# Side-chain swaps in a minibinder against a STAS/SEC14 domain protein

A lone tryptophan stood out in the binding site of this STAS/SEC14 domain-containing protein from Echinimonadaceae. The rest of the site was largely helical and aliphatic, with a few charged residues. The binder was a 65-residue design with three helices.

Target sequence: MIIVRDDMPAGLIAMEAVGEVTRADYQDIIRPELERAFAHGEKVRFLYILGSQFKGFEAAALIDDAKLGIKHLGDFQRIAVVCDVKWVNHAIKLVNVATPCPVKTFAVEQETDAISWLQA

Starting binder: SKSKKRKFIFAVIIGAIVAAYIYNNGGSEEDIEELVSFVTEEVKELVDDDEKEEALEEALEILSN

Structure prediction before any mutation:
Amino acid sequence: MIIVRDDMPAGLIAMEAVGEVTRADYQDIIRPELERAFAHGEKVRFLYILGSQFKGFEAAALIDDAKLGIKHLGDFQRIAVVCDVKWVNHAIKLVNVATPCPVKTFAVEQETDAISWLQA
Amino acid sequence: SKSKKRKFIFAVIIGAIVAAYIYNNGGSEEDIEELVSFVTEEVKELVDDDEKEEALEEALEILSN
């Protein structure tokens, strides 16, 4: 399940994953919100929150996420990922070598730090 | 172009990571085929043949760390 956070400073797009993230969550929530933001012409400052209630990705959702990342690689200004899952944090370190914008991981307790970093 | 090579490397890295996740979490062959088909189509014209091996080696080196 994806929750679009509405408690963020202007100019940030923030999404919180709770339980399993599904292809429906991706198609109905994540992609429409991001594509609307990309259409405004400014690069996106994105916060992805994989908190303590996050349980994983449906395979199809993770495929859709990869497709969007590949299609829109140059459309992000900064990406912050709030996550305590070690394999996710390792994957982000590998991907970051080829990502043209800054990407940073934060612990679940560091959401406020992630927001501040996105605004810099 | 450096931008196209970066996209090639990114696509290979993210594709490999997602494929590993699918394989280790009981995903279907159809899921892997969908992913590989998309990545293959997206990268096939990003770099020419002589740059392709260099870019692929760079992506594989990153994945080994």
């Amino acid at each position: 399940m994806i929750i679009v956070r509405d408690d963020m400073p202007a100019g940030l797009i923030a999404m919180e994953a709770v339980g399993e993230v599904t292809r429906a969550d991706y198609q109905d929530i994540i992609r429409p919100e991001l594509e609307r933001a990309f259409a405004h012409g400014e690069k996106v400052r994105f916060l992805y929150i994989l908190g303590s209630q996050f349980k994983g990705f449906e395979a199809a959702a993770l495929i859709d996420d990869a497709k969007l990342g590949i299609k829109h690689l140059g459309d992000f200004q900064r990406i912050a990922v709030v996550c305590d899952v070690k394999w996710v944090n390792h994957a982000i370190k590998l991907v970051n070598v080829a990502t043209p914008c800054p990407v940073k991981t934060f612990a679940v307790e560091q959401e406020t730090d992630a927001i501040s970093w996105l605004q810099a | 172009s450096k931008s196209k090579k970066r996209k090639f490397i990114f696509a290979v890295i993210i594709g490999a990571i997602v494929a590993a996740y699918i394989y280790n979490n009981g995903g279907s062959e159809e899921d892997i085929e969908e992913l590989v088909s998309f990545v293959t189509e997206e990268v096939k014209e990003l770099v020419d043949d002589d740059e392709k091996e260099e870019a692929l080696e760079e992506a594989l080196e990153i994945l080994s760390n």

All structures and changes in binding described here were computed, not measured.

The binder's first helix lay along the target's hydrophobic surface, from W87 and L62 to L73 and P100. Its second helix faced target residues A59, I63, K67, I70 and K71, and its third reached L94 and V97. Each mutant carried one swap in the working design, the best binder so far, and replaced that design only if predicted to bind better.

## 1. K7R

K7R was predicted to be unfavorable for binding. In the first helix, K7 had rested against target I70 and L73. Arginine kept L73 but traded packing on I70 for a hydrogen bond to its backbone. Lysine's slimmer chain may have suited these hydrophobic neighbors better.

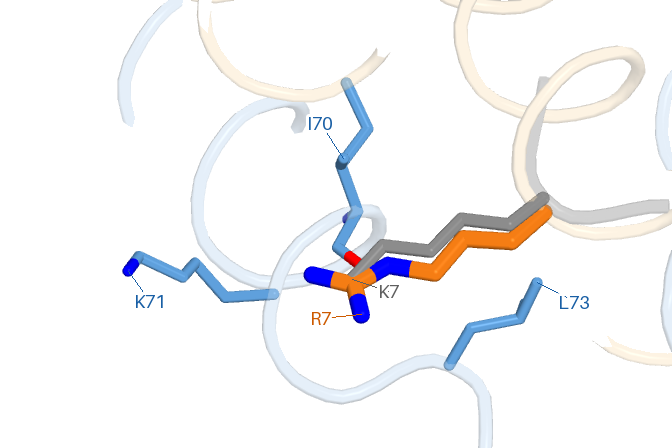
K7R beside target I70, K71 and L73, with the old side chain in gray, the new one in orange and target residues in blue. Only one of the repeated predictions is pictured each time, with dashes for its possible hydrogen bonds; only those that persist from model to model count as bonds in the text.

## 2. E42D

Under E42D, predicted affinity went down sharply. E42, in the second helix, had packed against target I70 and K71 and formed a salt bridge with K71. Aspartate only grazed target K67, and the binder's I22 and D31 also left target I63. With the same charge but one methylene fewer, aspartate apparently lacked the necessary reach.

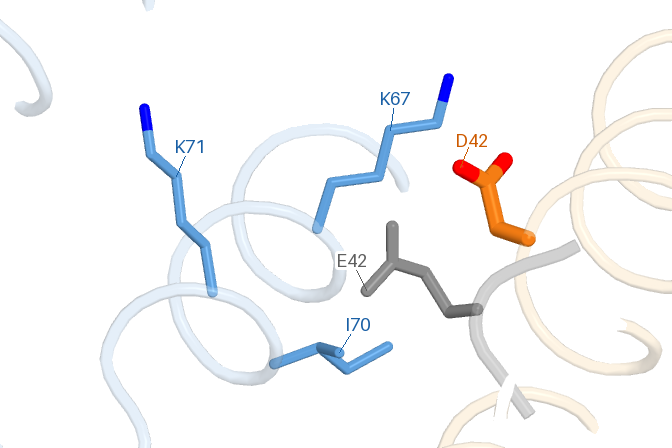
E42D with target K67, I70 and K71.

## 3. N65Q

When the binder carried N65Q, its computed affinity held about steady, and the swap was not kept. Both amides, at the binder's C-terminus, merely brushed target H90 and L94, so the extra length probably had little to act on.

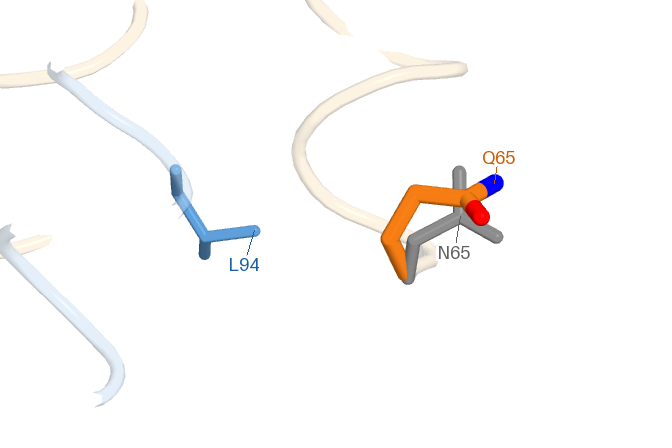
N65Q near target L94.

## 4. F38L

Taken alone, F38L was predicted to make the binder hold the target far less tightly than the working design did. From the second helix, the F38 ring had spanned target K67, I70 and K71, whereas leucine reached only K67. The binder's V18 and D31 also lost target I63. A broad aromatic face seemed necessary to cover both the isoleucine and the lysines' hydrocarbon stems.

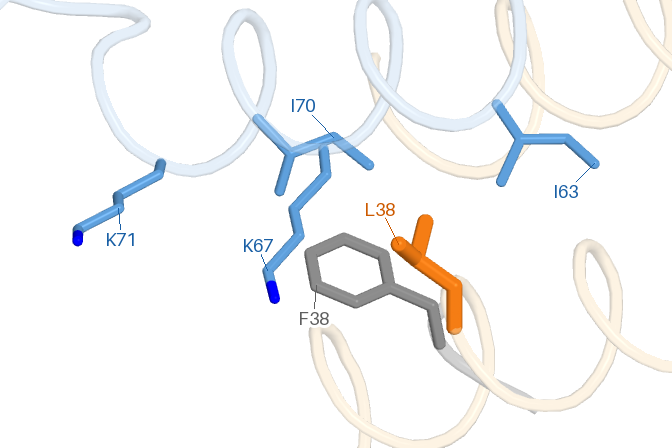
F38L among target I63, K67, I70 and K71.

## 5. E34Q

E34Q was computed to be unfavorable for binding. E34, in the second helix, had formed salt bridges with target R23 and K67 and packed on I63 and K67. Glutamine, similar in size but neutral, made only glancing contact with I63 and K67. The salt bridges evidently outweighed any repulsion from the target's nearby D64.

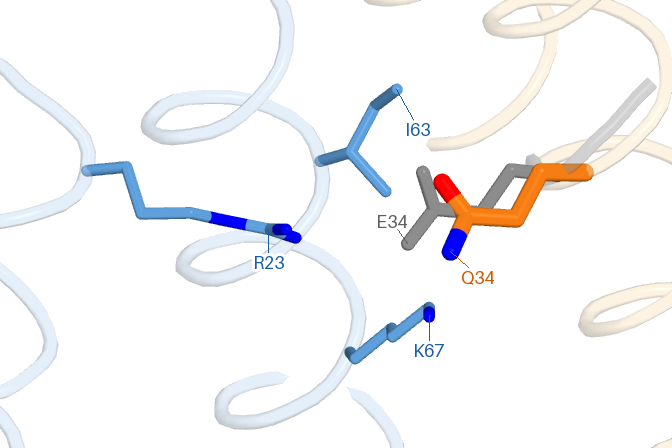
E34Q with target R23, I63 and K67.

## 6. D31Q

Under D31Q, modelled affinity fell. Near the start of the second helix, D31 had sat against target A59 and I63, while glutamine kept only I63. A short, acidic side chain may have fitted better here, although the swap could not separate size from charge.

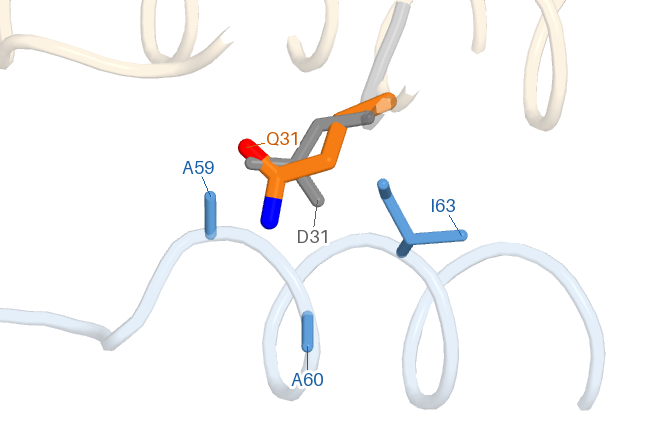
D31Q beside target A59, A60 and I63.

## 7. K7Y

With K7Y in the binder, affinity was expected to drop. Tyrosine preserved lysine's packing on target I70 and L73 and added a hydrogen bond to the I70 backbone. However, the binder's neighboring R6 came away from target A98 and P100. As with arginine, a bulkier group and a new hydrogen bond brought no net benefit.

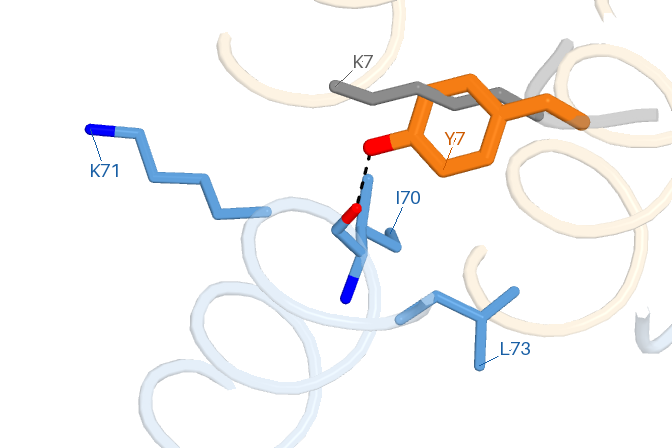
K7Y beside target I70, K71 and L73.

## 8. Y21H

The Y21H mutant was predicted to bind more tightly than the working design, and it took that design's place. Late in the first helix, Y21 had packed on target F57, L62 and W87 and hydrogen-bonded to the F57 backbone. Histidine kept only L62 and W87. Elsewhere, the binder's I14 gained target V95 and its V18 lost I63. These contacts did not readily explain the gain, though a smaller ring may have let the helix settle more comfortably.

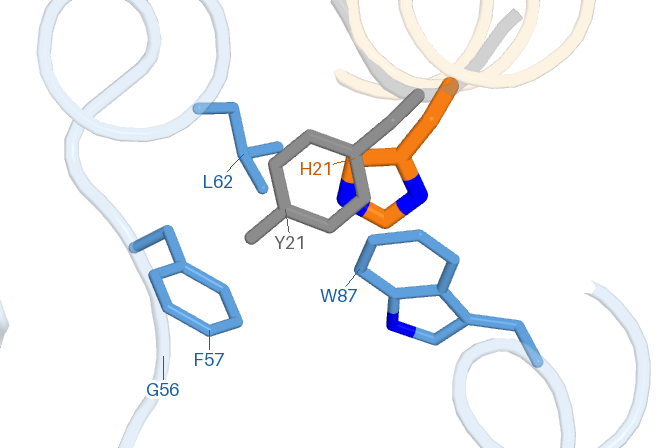
Y21H among target G56, F57, L62 and W87.

## 9. I22W

I22W was predicted to be strongly unfavorable for binding. I22, in the first helix, had fitted against target A59 and I63, but with tryptophan the complex could not be modelled reliably. The indole was probably too large for that space.

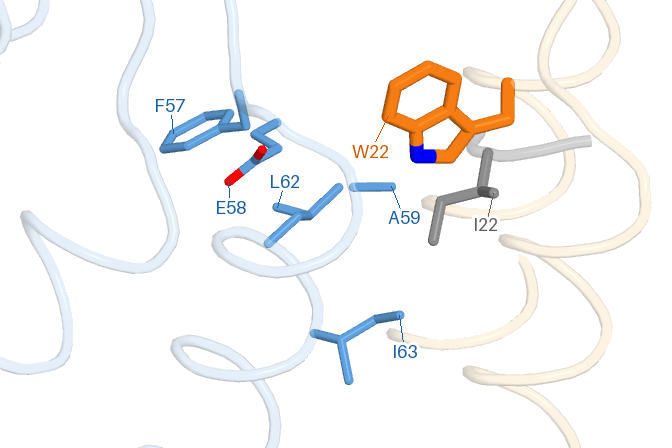
I22W near target F57, E58, A59, L62 and I63.

## 10. V39P

Under V39P, computed affinity went down steeply. V39 had scarcely met target I70, yet the mutant had no dependable binding orientation. Proline lacks a backbone amide hydrogen and likely disrupted the second helix, which presented the binder's F38 and E42.

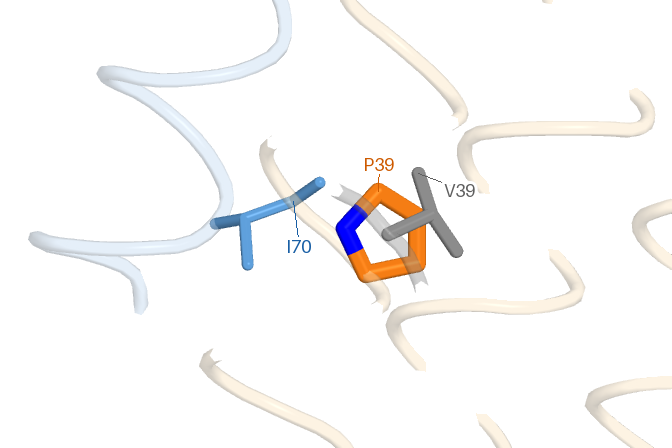
V39P, laid onto the earlier design's pose, near target I70.

## 11. I22A

When the binder carried I22A, its predicted affinity declined. Alanine still met target I63 but no longer reached A59. Contacts shifted elsewhere: the binder's D31 gained a salt bridge to target R23, while its K7 left target I70 and its F10 left G69. Together with the tryptophan result, this suggested that position 22 needed a medium-sized hydrophobic side chain.

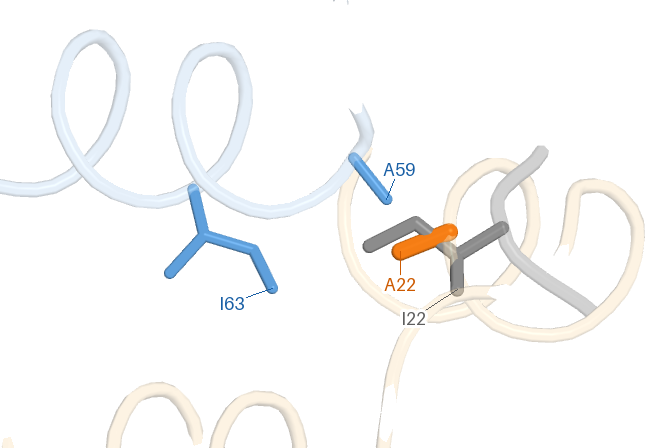
I22A beside target A59 and I63.

## 12. K7Y with H21 in place

As the only swap in the updated working design, K7Y was predicted to loosen binding. Tyrosine kept target L73 but exchanged I70 for P100. The binder's R6 and F10 picked up target T99, while R6 lost A98, and F38 and E42 lost their packing on K71. The ring seemed to shift the binder without improving its fit.

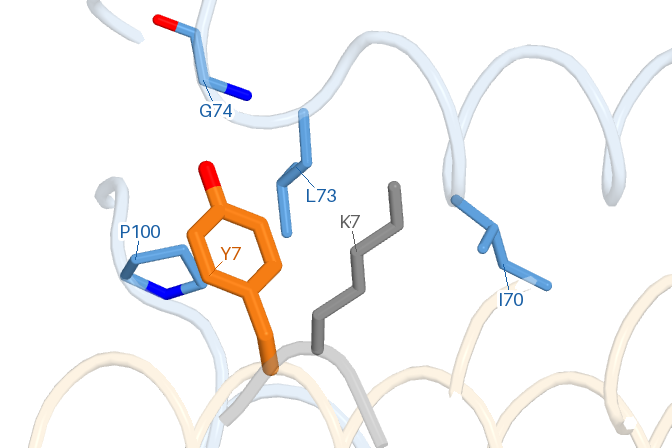
K7Y among target I70, L73, G74 and P100.

## 13. E34K

E34K was computed to be highly unfavorable for binding. It put a positive charge where glutamate had paired with target R23 and K67, and no convincing complex emerged. Reversing the charge cost more than removing it had, consistent with repulsion from those basic residues.

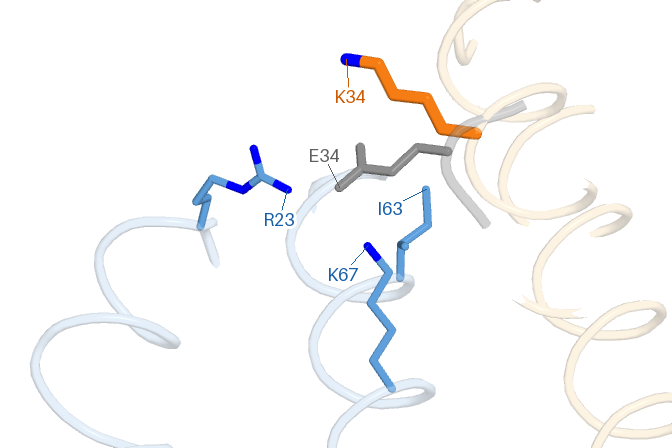
E34K with target R23, I63 and K67.

## 14. F38I

Under F38I, modelled affinity dropped sharply. Like leucine, isoleucine retained target K67 but missed I70 and K71, and the binder's E34 also lost its salt bridge to K67. Hydrophobicity alone was apparently insufficient without the ring's breadth.

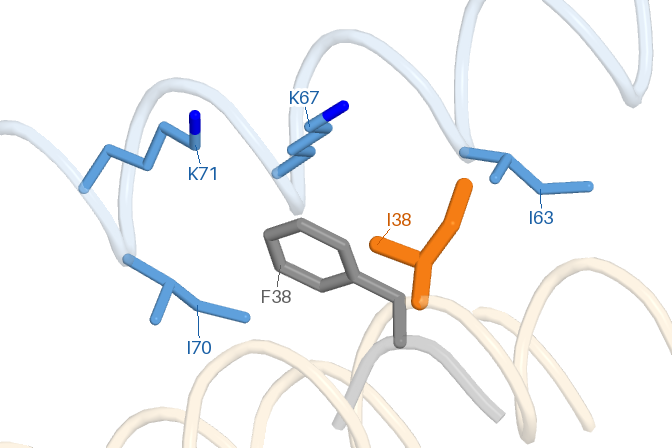
F38I among target I63, K67, I70 and K71.

## 15. E42D with H21 in place

With E42D in the updated binder, affinity was expected to fall steeply. Glutamate's packing on target I70 and K71 and its salt bridge disappeared, and aspartate found no stable partner. The binder's F38 also lost K71, again suggesting that this part of the interface depended on glutamate's length.

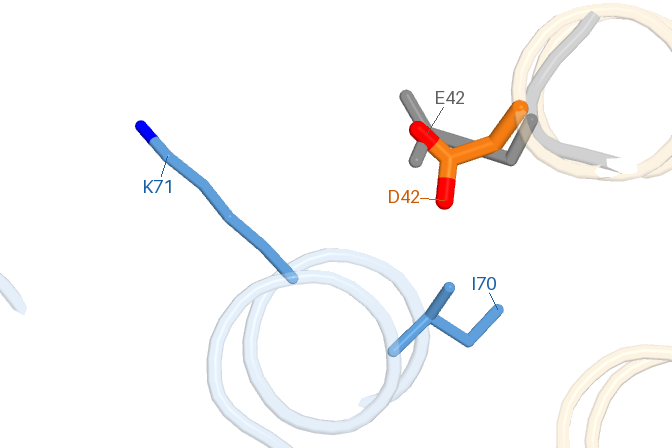
E42D with target I70 and K71.

## 16. I14V

The I14V mutant was predicted to bind more tightly and became the working design, retaining H21. Midway along the first helix, I14 had packed on target A66, I70 and V95. Valine kept A66 and V95 but released I70. Trimming a methylene may have eased crowding at the center of the interface, although the contacts alone did not establish this.

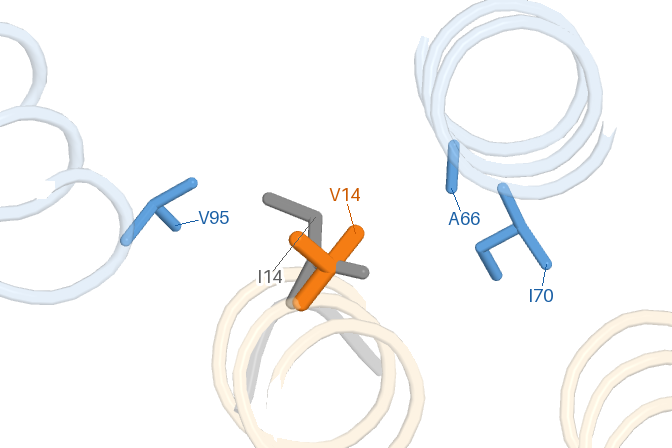
I14V among target A66, I70 and V95.

## 17. L63R

L63R was predicted to be strongly unfavorable for binding. The binder's L63, in the third helix, had only skimmed target L94, yet the mutant could not be placed on the target with confidence. So slight a contact did not explain the loss; the charge may instead have disturbed the binder's own core.

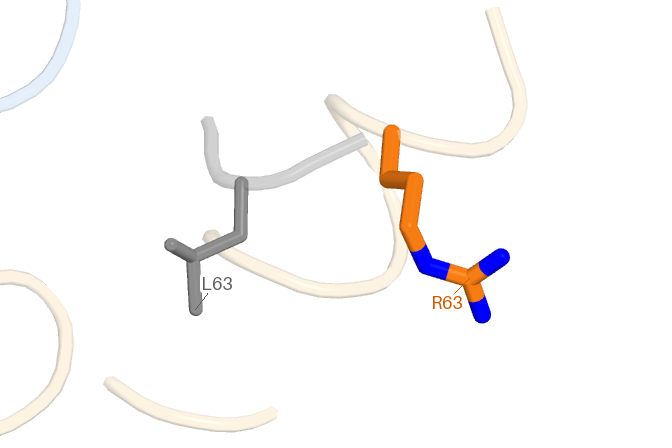
L63R, laid onto the earlier design's pose.

## 18. D31H

Under D31H, computed affinity went down. Aspartate had by now touched only target I63, and histidine added A59, so lost packing was not the explanation. Both histidine and glutamine were larger and lacked the negative charge, and either difference could have mattered.

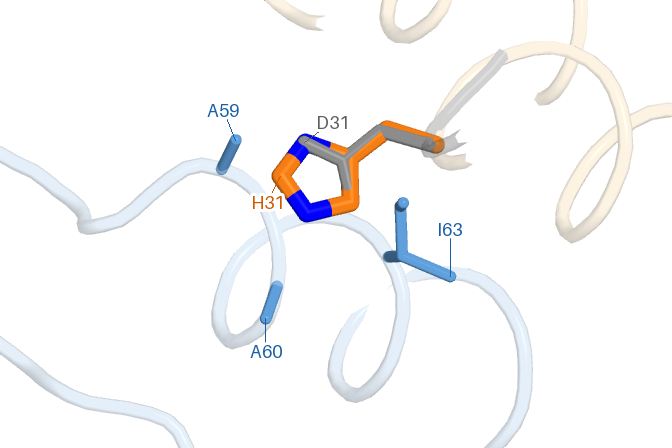
D31H beside target A59, A60 and I63.

## The resulting design

The best design carried Y21H and I14V. It was predicted to bind far better than the starting binder, with a confidently modelled interface.

Final binder: SKSKKRKFIFAVIVGAIVAAHIYNNGGSEEDIEELVSFVTEEVKELVDDDEKEEALEEALEILSN

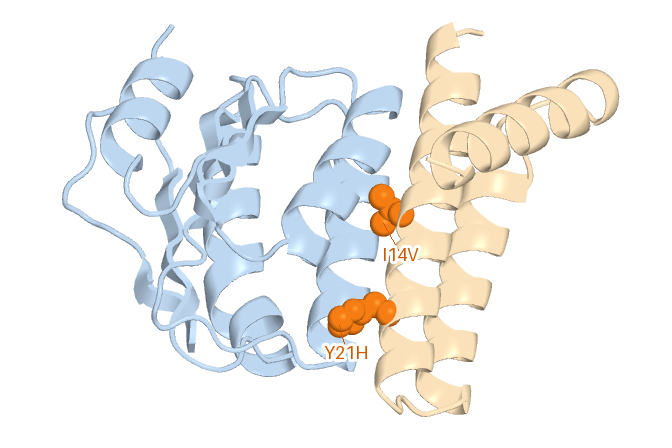
The final complex, with the target in pale blue, the binder in pale orange and the side chains at swaps Y21H and I14V as orange spheres.

## What the predictions favored

The predictions favored a hydrophobic first helix with moderately sized side chains: valine at binder position 14 against target A66 and V95, histidine at 21 against L62 and W87, and isoleucine at 22 against A59 and I63. The binder's I9, F10, A11, I13, I17, V18 and I62 supplied further packing but were never varied.

On the second helix, they favored an aromatic ring at position 38 across target K67, I70 and K71. Glutamates flanked it, one at 34 pairing with R23 and K67 and one at 42 long enough to reach K71. Lysine at 7 and aspartate at 31 outperformed their bulkier replacements, even those that added contacts.

The changes to avoid, by these predictions, were removing or reversing the charge at 34, shortening 42, replacing the ring at 38 with an aliphatic group, and making 22 very large or very small. Proline at 39 and arginine at 63 were also strongly disfavored, probably because those positions supported the binder's own fold.